Antibody mutations at the surface of a HicB antitoxin

A glutamate on one strand of the target sits between a tryptophan and an arginine of the starting antibody, packing against the first and forming a salt bridge with the second. The target is a type II toxin-antitoxin system HicB family antitoxin from Enterobacteriaceae, possibly a single domain of it.

Target sequence: MKHLKYKGYLGTVEPDFENNILHGNLAFIRDLVTFEAETLADLEREFKTSVDLYLQSCVEDGKEPDAPFKGVFNVRLDPELGTGKRSH

Starting antibody Fv: VH: QVQLVQSGAEVKKPGASVKVSCKASGYTFIAYSLNWMRQAPGQGLEWMGWIQVHNGKPTYADKFQGRVTFTLDTSISTAYMELSRLRSDDTAVYYCARPRGPYGRGEASDIWGQGTLVTVSS VL: DVVMTQSPLSLPVTLGQPASISCRSSQSLLDSNGNTFLHWYLQKPGQSPQLLIYEVSNRASGVPDRFSGSGSGTDFTLKISRVEAEDVGVYYCMQSTYSPSTFGQGTKLEIK

Structure prediction before any mutation:
Amino acid sequence: MKHLKYKGYLGTVEPDFENNILHGNLAFIRDLVTFEAETLADLEREFKTSVDLYLQSCVEDGKEPDAPFKGVFNVRLDPELGTGKRSH
Amino acid sequence: QVQLVQSGAEVKKPGASVKVSCKASGYTFIAYSLNWMRQAPGQGLEWMGWIQVHNGKPTYADKFQGRVTFTLDTSISTAYMELSRLRSDDTAVYYCARPRGPYGRGEASDIWGQGTLVTVSS
Amino acid sequence: DVVMTQSPLSLPVTLGQPASISCRSSQSLLDSNGNTFLHWYLQKPGQSPQLLIYEVSNRASGVPDRFSGSGSGTDFTLKISRVEAEDVGVYYCMQSTYSPSTFGQGTKLEIK
Repeated sequence: MKHLKYKGYLGTVEPDFENNILHGNLAFIRDLVTFEAETLADLEREFKTSVDLYLQSCVEDGKEPDAPFKGVFNVRLDPELGTGKRSH
Repeated sequence: QVQLVQSGAEVKKPGASVKVSCKASGYTFIAYSLNWMRQAPGQGLEWMGWIQVHNGKPTYADKFQGRVTFTLDTSISTAYMELSRLRSDDTAVYYCARPRGPYGRGEASDIWGQGTLVTVSS
Repeated sequence: DVVMTQSPLSLPVTLGQPASISCRSSQSLLDSNGNTFLHWYLQKPGQSPQLLIYEVSNRASGVPDRFSGSGSGTDFTLKISRVEAEDVGVYYCMQSTYSPSTFGQGTKLEIK
């Protein structure tokens, strides 16, 4: 199944037939960030929102965000994907 | 310090409504969901539902559908649970709880409010 | 709804001895992403529940290493290697893989 993609994060997409919803989580990171919605369009929106809120909470908590490829590749000393920019 | 502080104990008559508040502090309120649980005296825990704070979308356990309402006032980082048409078997301690991750129906709740005793008696 | 069944419901233990609590679900808690959202809580007398173990086997912050969780699928176990006086209370397993989230009945641990 293809992943949702946003700001370097990947999101899974899974149906839950018992509860008649779609759900997913951010893939290939240790932190658990989940999202759910009743339609594919809403799920994509919830995925993007969950990434933005995850990154915001990391900044406010003084925590380095997990990145999906950090630690599994020979990346440069300053990998853009895993550092997340603090913007104002 | 991350915490959830709930409103005080209430005594209600059957047929009334109760509204319990849950004020969050020390974290980004809109980044997390909130769960609501209750516990009747001498009994186990029961999940009532949860609310996604960023979009205000509640999910209620079927048992409470039609009697419970979850609402928010994000300007004061506060969640509310209102239970209507109270019966004597609604007597319980009501808890709000935040999951350990920034969002997630599946996440365990690591921050709990102190609980709010609601007593329903004639 | 997923039914969570705990055993035993009452657990008298001699101080310093091991304890074990079983939790069984009516269906597998392994989701299609490989997550198992099975958690353990302790409610000490007069207190709110506190998280002990999340996702089967991960100790929450500040939880002593004498607590351990294990299991998969439908069968899960909480173990205390040496019971201390502060461990008294009611232990709950809880699943959140499926909505509605559901708790076991609780296991009351007492020092005998």

HC and LC mark the antibody's heavy and light chains, each numbered sequentially. All structures and binding changes come from a model's prediction of each variant's interface, and none is measured.

That glutamate is target Glu36, and its partners are HC Trp50 and Arg105. HC CDR3 lies along target Leu32 to Glu36, while HC CDR1 and CDR2 meet a helix carrying Glu46, Leu53 and Glu60. LC CDR1 rests near target Thr12 and Glu14. Each mutant is built on and compared with the template, the best design so far.

HC H54M replaces a CDR2 histidine that hydrogen bonds to target Glu46 and lies against Thr49 and Leu53. The predicted effect is negative. The mutant cannot be placed on the target with confidence, so its contacts are unknown. Methionine has no side-chain donor for the glutamate, which may account for the loss.

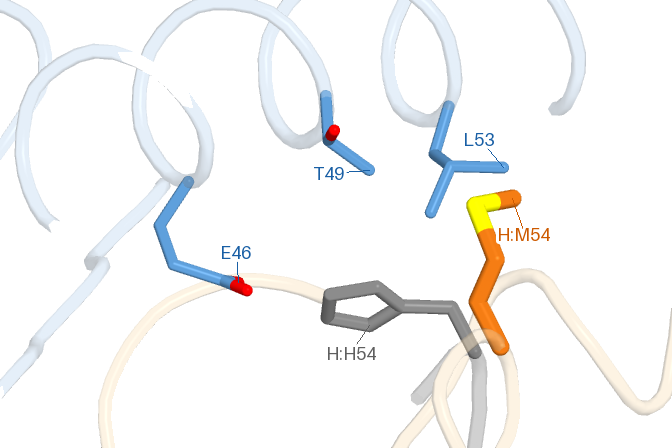
HC H54M overlaid on the template's pose, with the old side chain gray, the new one orange, and target Glu46, Thr49 and Leu53 blue. Dashes in these pictures mark polar contacts in a single prediction; the text goes by what most predictions agree on, which may be fewer bonds.

LC N33K puts lysine in CDR1, where the asparagine hydrogen bonds to target Thr12 and touches Glu14. The mutation is predicted to impair binding. No reliable complex emerges. Although a positive charge might seem to suit the nearby glutamate, lysine may be too long to replace a short amide.

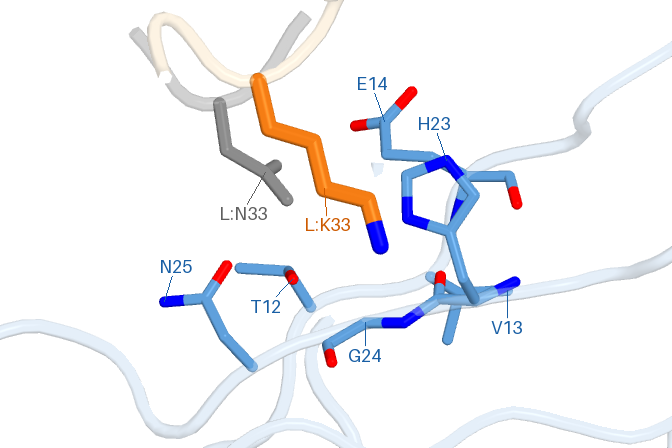
LC N33K overlaid on the template's pose, near target Thr12, Glu14, His23 and Asn25.

HC G101A adds a methyl group to a CDR3 glycine that only grazes target Leu32. The result is a predicted loss. The mutant's placement is uncertain, but the loop plausibly needs either the small size of glycine or the backbone angles it allows.

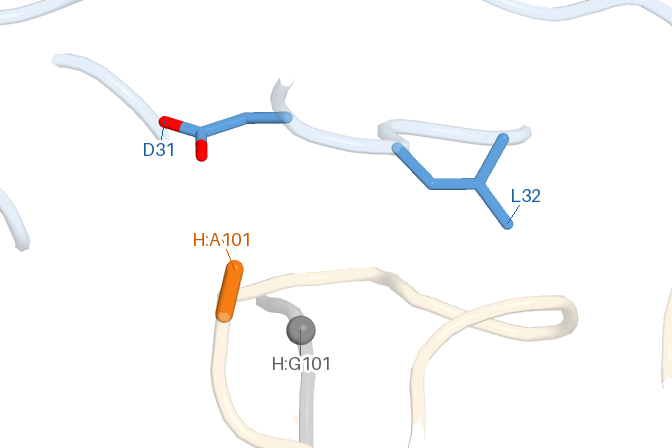
HC G101A beside target Asp31 and Leu32.

LC N33H exchanges the asparagine at target Thr12 and Glu14 for a small polar ring. Predicted binding is about unchanged, and the template stays. Histidine touches both residues without the hydrogen bond. Elsewhere, HC Lys57 loses its salt bridge to target Glu38, and HC Pro102 and Tyr103 lose their packing with target Val33 and Thr34. The contacts do not explain why these losses cost so little.

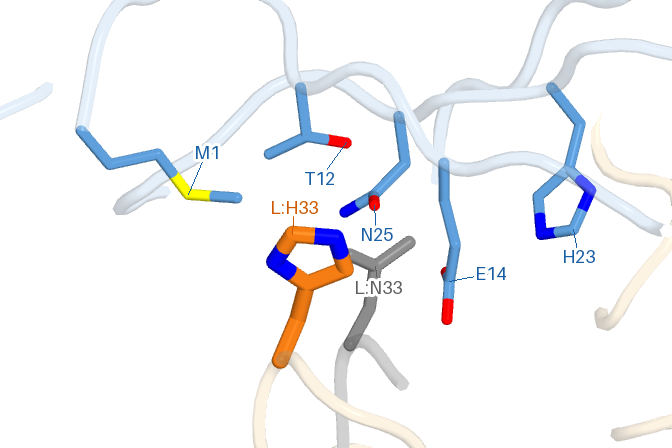
LC N33H with target Thr12, Glu14, His23 and Asn25.

HC H54Y places a larger ring where histidine bonds to target Glu46 and contacts Thr49 and Leu53. A loss is predicted, and again there is no trustworthy pose. Tyrosine can donate a hydrogen bond, but from farther out. Taken with methionine, this suggests that the position needs both the polarity and the dimensions of histidine.

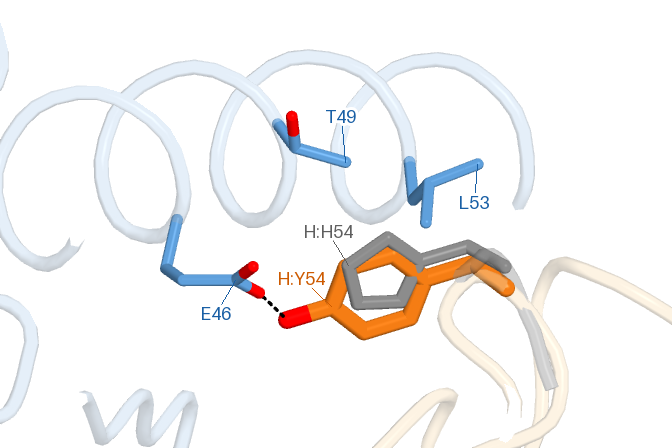
HC H54Y with target Glu46, Thr49 and Leu53.

HC T28I removes the CDR1 hydroxyl that hydrogen bonds to target Glu60. The predicted effect is neutral, so threonine is retained. Isoleucine lies against target Gln56 and Glu60, while HC Pro102 loses its contact with target Val33 and HC Gly104 its backbone bond to target Thr34. The new packing may roughly offset what is given up.

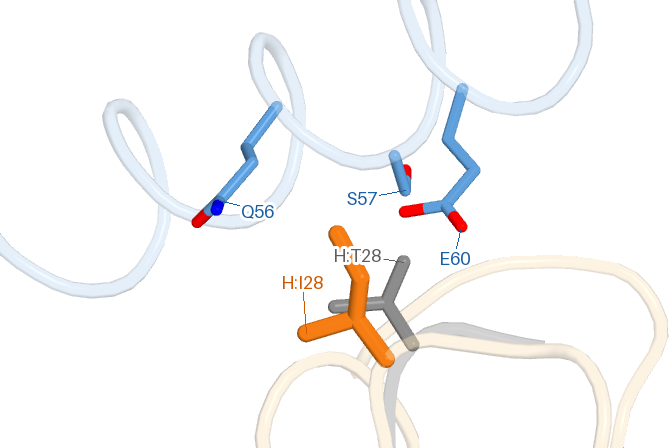
HC T28I beside target Gln56, Ser57 and Glu60.

HC E107V swaps a CDR3 glutamate resting on target Leu32 for a small hydrophobic residue. Binding is predicted to stay about level, and the mutation is not kept. Valine still touches Leu32, but the salt bridge from HC Lys57 to target Glu38 disappears. Simply matching the leucine with a nonpolar partner appears to bring no net benefit.

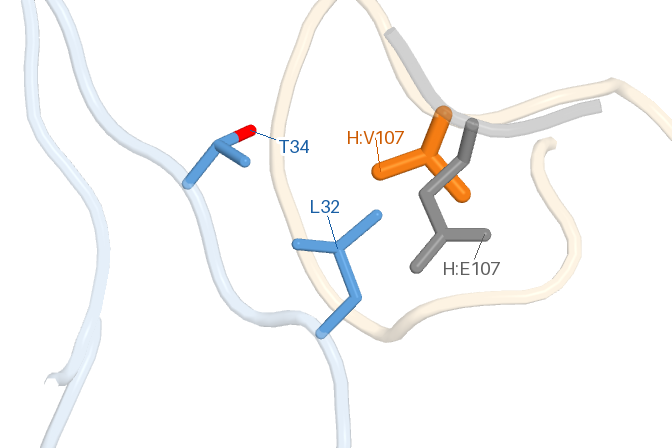
HC E107V with target Leu32 and Thr34.

HC E107T changes the same glutamate on target Leu32 to threonine. This gives a predicted gain, and the mutant becomes the template. Threonine keeps the Leu32 contact. Since valine has a similar shape and also removes the charge, the hydroxyl may be what matters, perhaps by suiting a partly exposed spot. The contacts themselves do not show why.

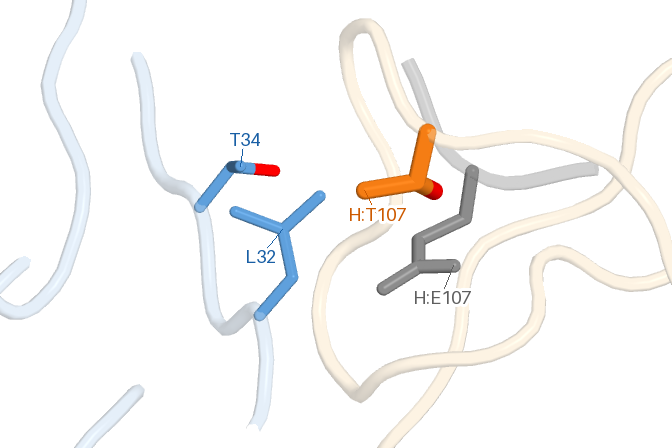
HC E107T with target Leu32 and Thr34.

LC N35Y replaces a CDR1 asparagine that hydrogen bonds to target Asn25. Its predicted effect is negative. The tyrosine lies against target Leu32 instead, and the antibody shifts on the target. The ring probably cannot fit the original arrangement, and its new packing does not seem to repay the lost bond.

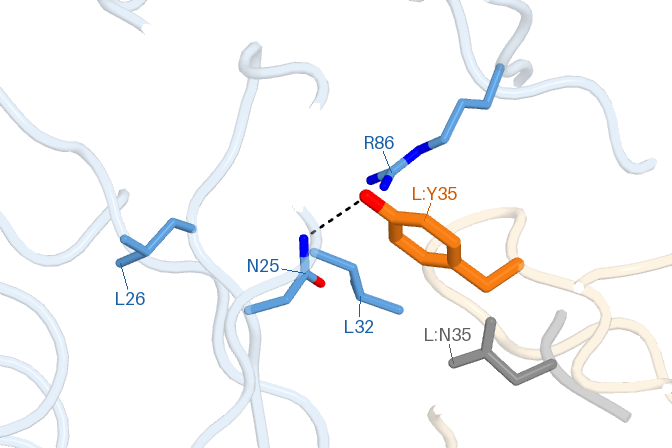
LC N35Y among target Asn25, Leu26, Leu32 and Arg86.

LC N33Y brings tyrosine to the position that bonds to target Thr12 and touches Glu14. It is predicted to impair binding. The ring packs only against Thr12, and the pose moves. The HC Lys57 salt bridge to target Glu38, HC Arg105 packing with target Glu36 and the LC Ser32 bond to target Glu14 are all lost. Tyrosine seems to exceed a space that can still hold histidine.

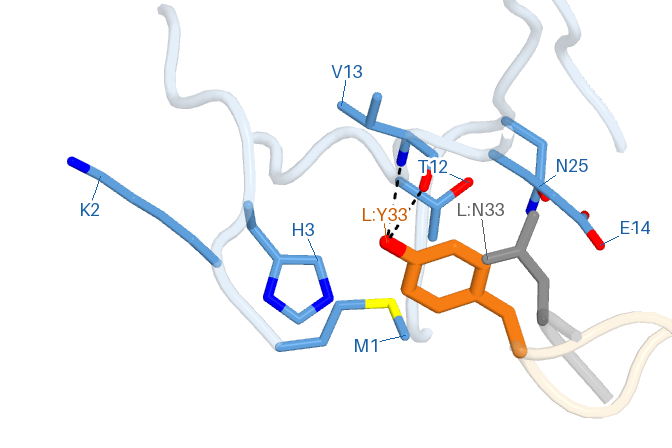
LC N33Y near target Thr12, Val13, Glu14 and Asn25.

HC P102V alters a CDR3 proline that sits against target Val33 and Tyr54. The mutation is predicted to improve binding and joins E107T in the template. Valine keeps those contacts and also reaches target Leu53. Its branched side chain likely fits this hydrophobic patch between strand and helix more fully, and unlike proline it has a backbone NH available for hydrogen bonding.

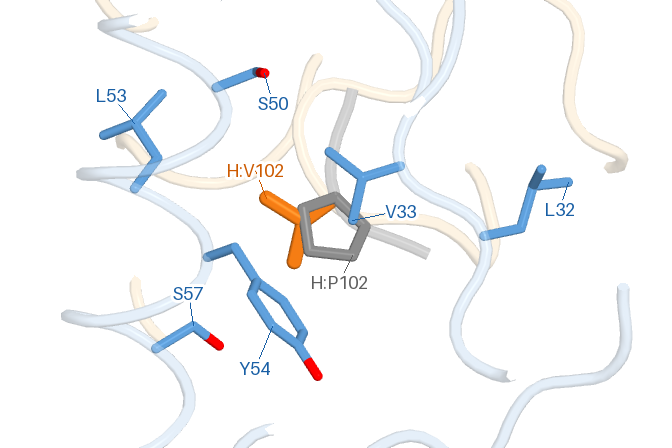
HC P102V with target Leu32, Val33, Leu53 and Tyr54.

LC N33K is now made on the updated template, where the asparagine packs against target Glu14. The predicted loss is large. Lysine makes only glancing contact with target Thr12 and Glu14 and forms no salt bridge. All the substitutions here fit the idea that a compact polar residue suits the spot and a long one does not.

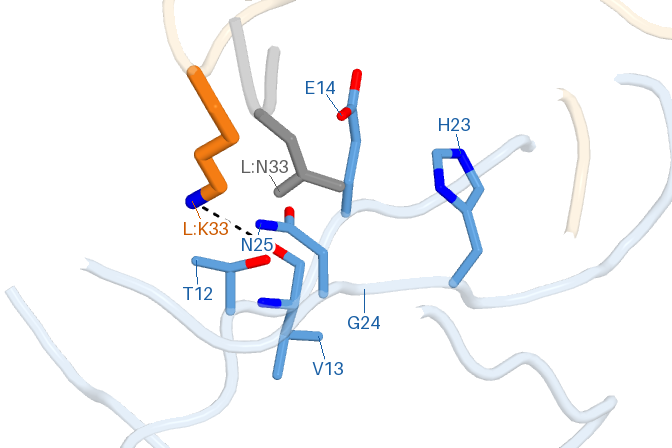
LC N33K near target Thr12, Glu14, His23 and Asn25.

HC A31R puts a long, charged side chain in place of a CDR1 alanine touching target Leu53. The predicted effect is strongly negative. Arginine runs along target Gln56, Ser57 and Glu60 and forms a salt bridge with Glu60. Other contacts appear too, including HC Asn55 with target Glu46 and HC Lys57 with target Glu36. However, HC positions 30 and 31 both come off target Leu53, HC Val102 leaves target Val33, and HC Thr28 stops packing against Glu60. The lost packing probably outweighs the added polar contacts.

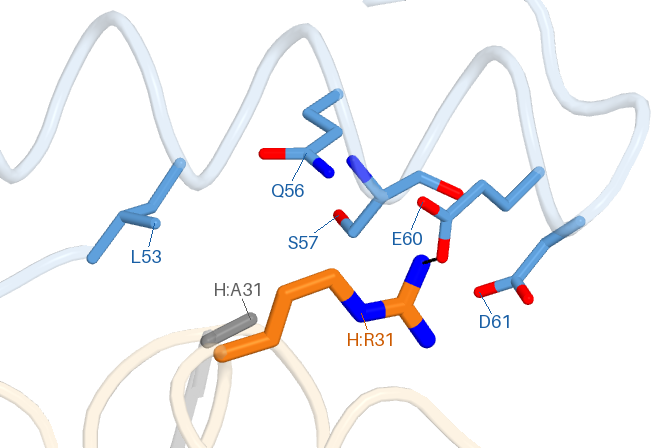
HC A31R beside target Leu53, Gln56, Ser57 and Glu60.

HC Y103M replaces a CDR3 tyrosine that, in this template, contacts target Thr34, Phe35, Glu46 and Ser50 and hydrogen bonds to Glu46. The predicted effect is positive, and the mutation is carried forward. Methionine settles against target Phe35, Ser50 and Leu53. HC His54 gains packing with target Glu46 and HC Arg100 with target Leu32, while HC Ile30 and Val102 lose Leu53, and LC Asp31 comes close to the like-charged target Glu18. A flexible nonpolar chain may fit between strand and helix well enough to make up for the hydrogen bond.

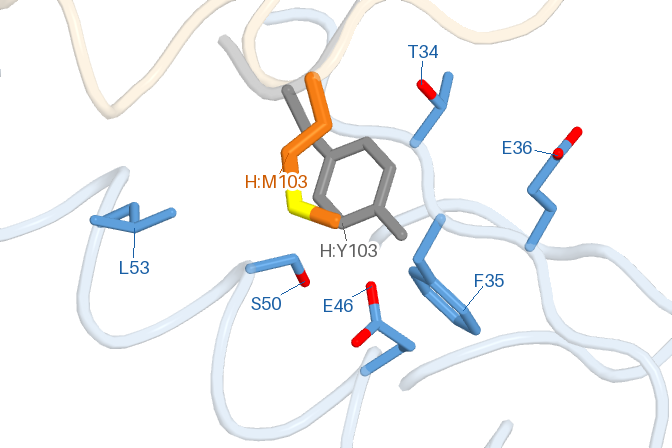
HC Y103M among target Thr34, Phe35, Glu46, Ser50 and Leu53.

HC Q52N shortens a CDR2 glutamine that just brushes target Glu36 and Glu46. A large predicted loss follows. Asparagine retains only faint contact with Glu46. Packing along the target helix is lost from HC Thr28 to Gln56, HC Ala31 to Leu53 and HC His54 to Glu46, although HC Ile30 regains target Leu53 and LC Ser32 bonds to target Glu14. Glutamine may help position its neighbours, since its own slight contacts do not explain so large an effect.

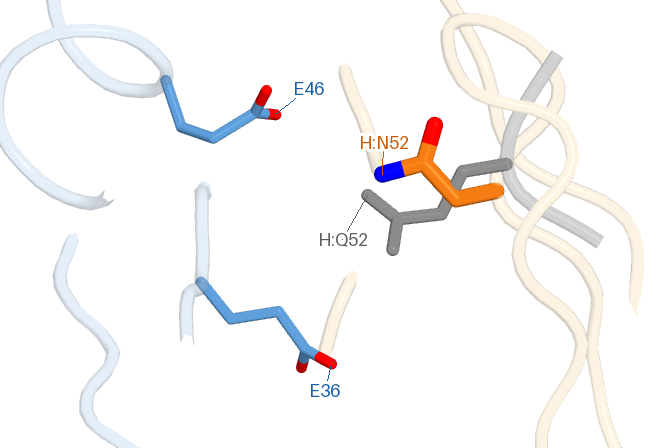
HC Q52N with target Glu36 and Glu46.

The best design overall carries HC E107T, P102V and Y103M, with LC unchanged. It shows a large predicted gain over the starting antibody, and its interface is modelled with confidence.

Final sequence: VH: QVQLVQSGAEVKKPGASVKVSCKASGYTFIAYSLNWMRQAPGQGLEWMGWIQVHNGKPTYADKFQGRVTFTLDTSISTAYMELSRLRSDDTAVYYCARPRGVMGRGTASDIWGQGTLVTVSS VL: DVVMTQSPLSLPVTLGQPASISCRSSQSLLDSNGNTFLHWYLQKPGQSPQLLIYEVSNRASGVPDRFSGSGSGTDFTLKISRVEAEDVGVYYCMQSTYSPSTFGQGTKLEIK

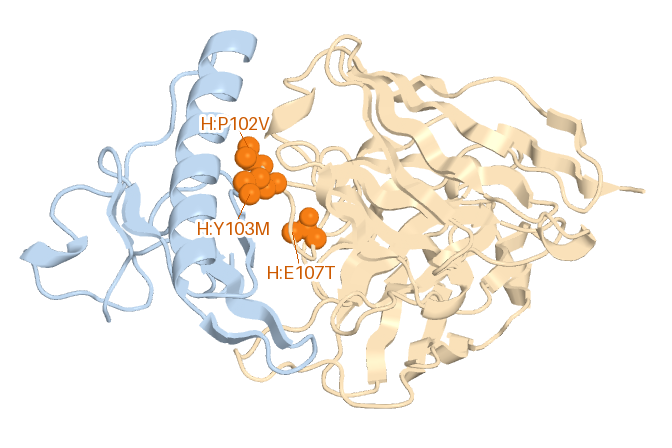
The final complex, with the target pale blue, the antibody pale orange, and HC Val102, Met103 and Thr107 as orange spheres.

The predictions favor a binder that lays HC CDR3 along the target strand, with backbone hydrogen bonds from HC Val102 to target Leu32 and Thr34, and from HC Gly104 and Arg105 to Thr34. They favor a branched hydrophobic residue at HC 102 for target Val33 and Tyr54, a flexible one at HC 103 for target Phe35 and Leu53, threonine at HC 107 beside target Leu32, and glycine at HC 101.

Around this core, the modelled interface pairs acidic target residues with donors and positive charges: HC Arg105 with Asp16 and Glu36, HC Lys57 with Glu38, HC His54 with Glu46, and HC Thr28 with Glu60, though isoleucine is tolerated at HC 28. HC Trp50 covers target Glu36. LC Asn33 meets target Glu14, Pro15 and His23, while LC Ser32 and LC CDR3 hold the target loop at Glu18 and Asn19.

The predictions disfavor long or bulky side chains at LC 33, LC 35 and HC 31, methionine or tyrosine in place of HC His54, and shortening HC Gln52. A nearby target glutamate is not reason enough to add a positive charge, since both lysine at LC 33 and arginine at HC 31 give up close packing and are predicted to impair binding.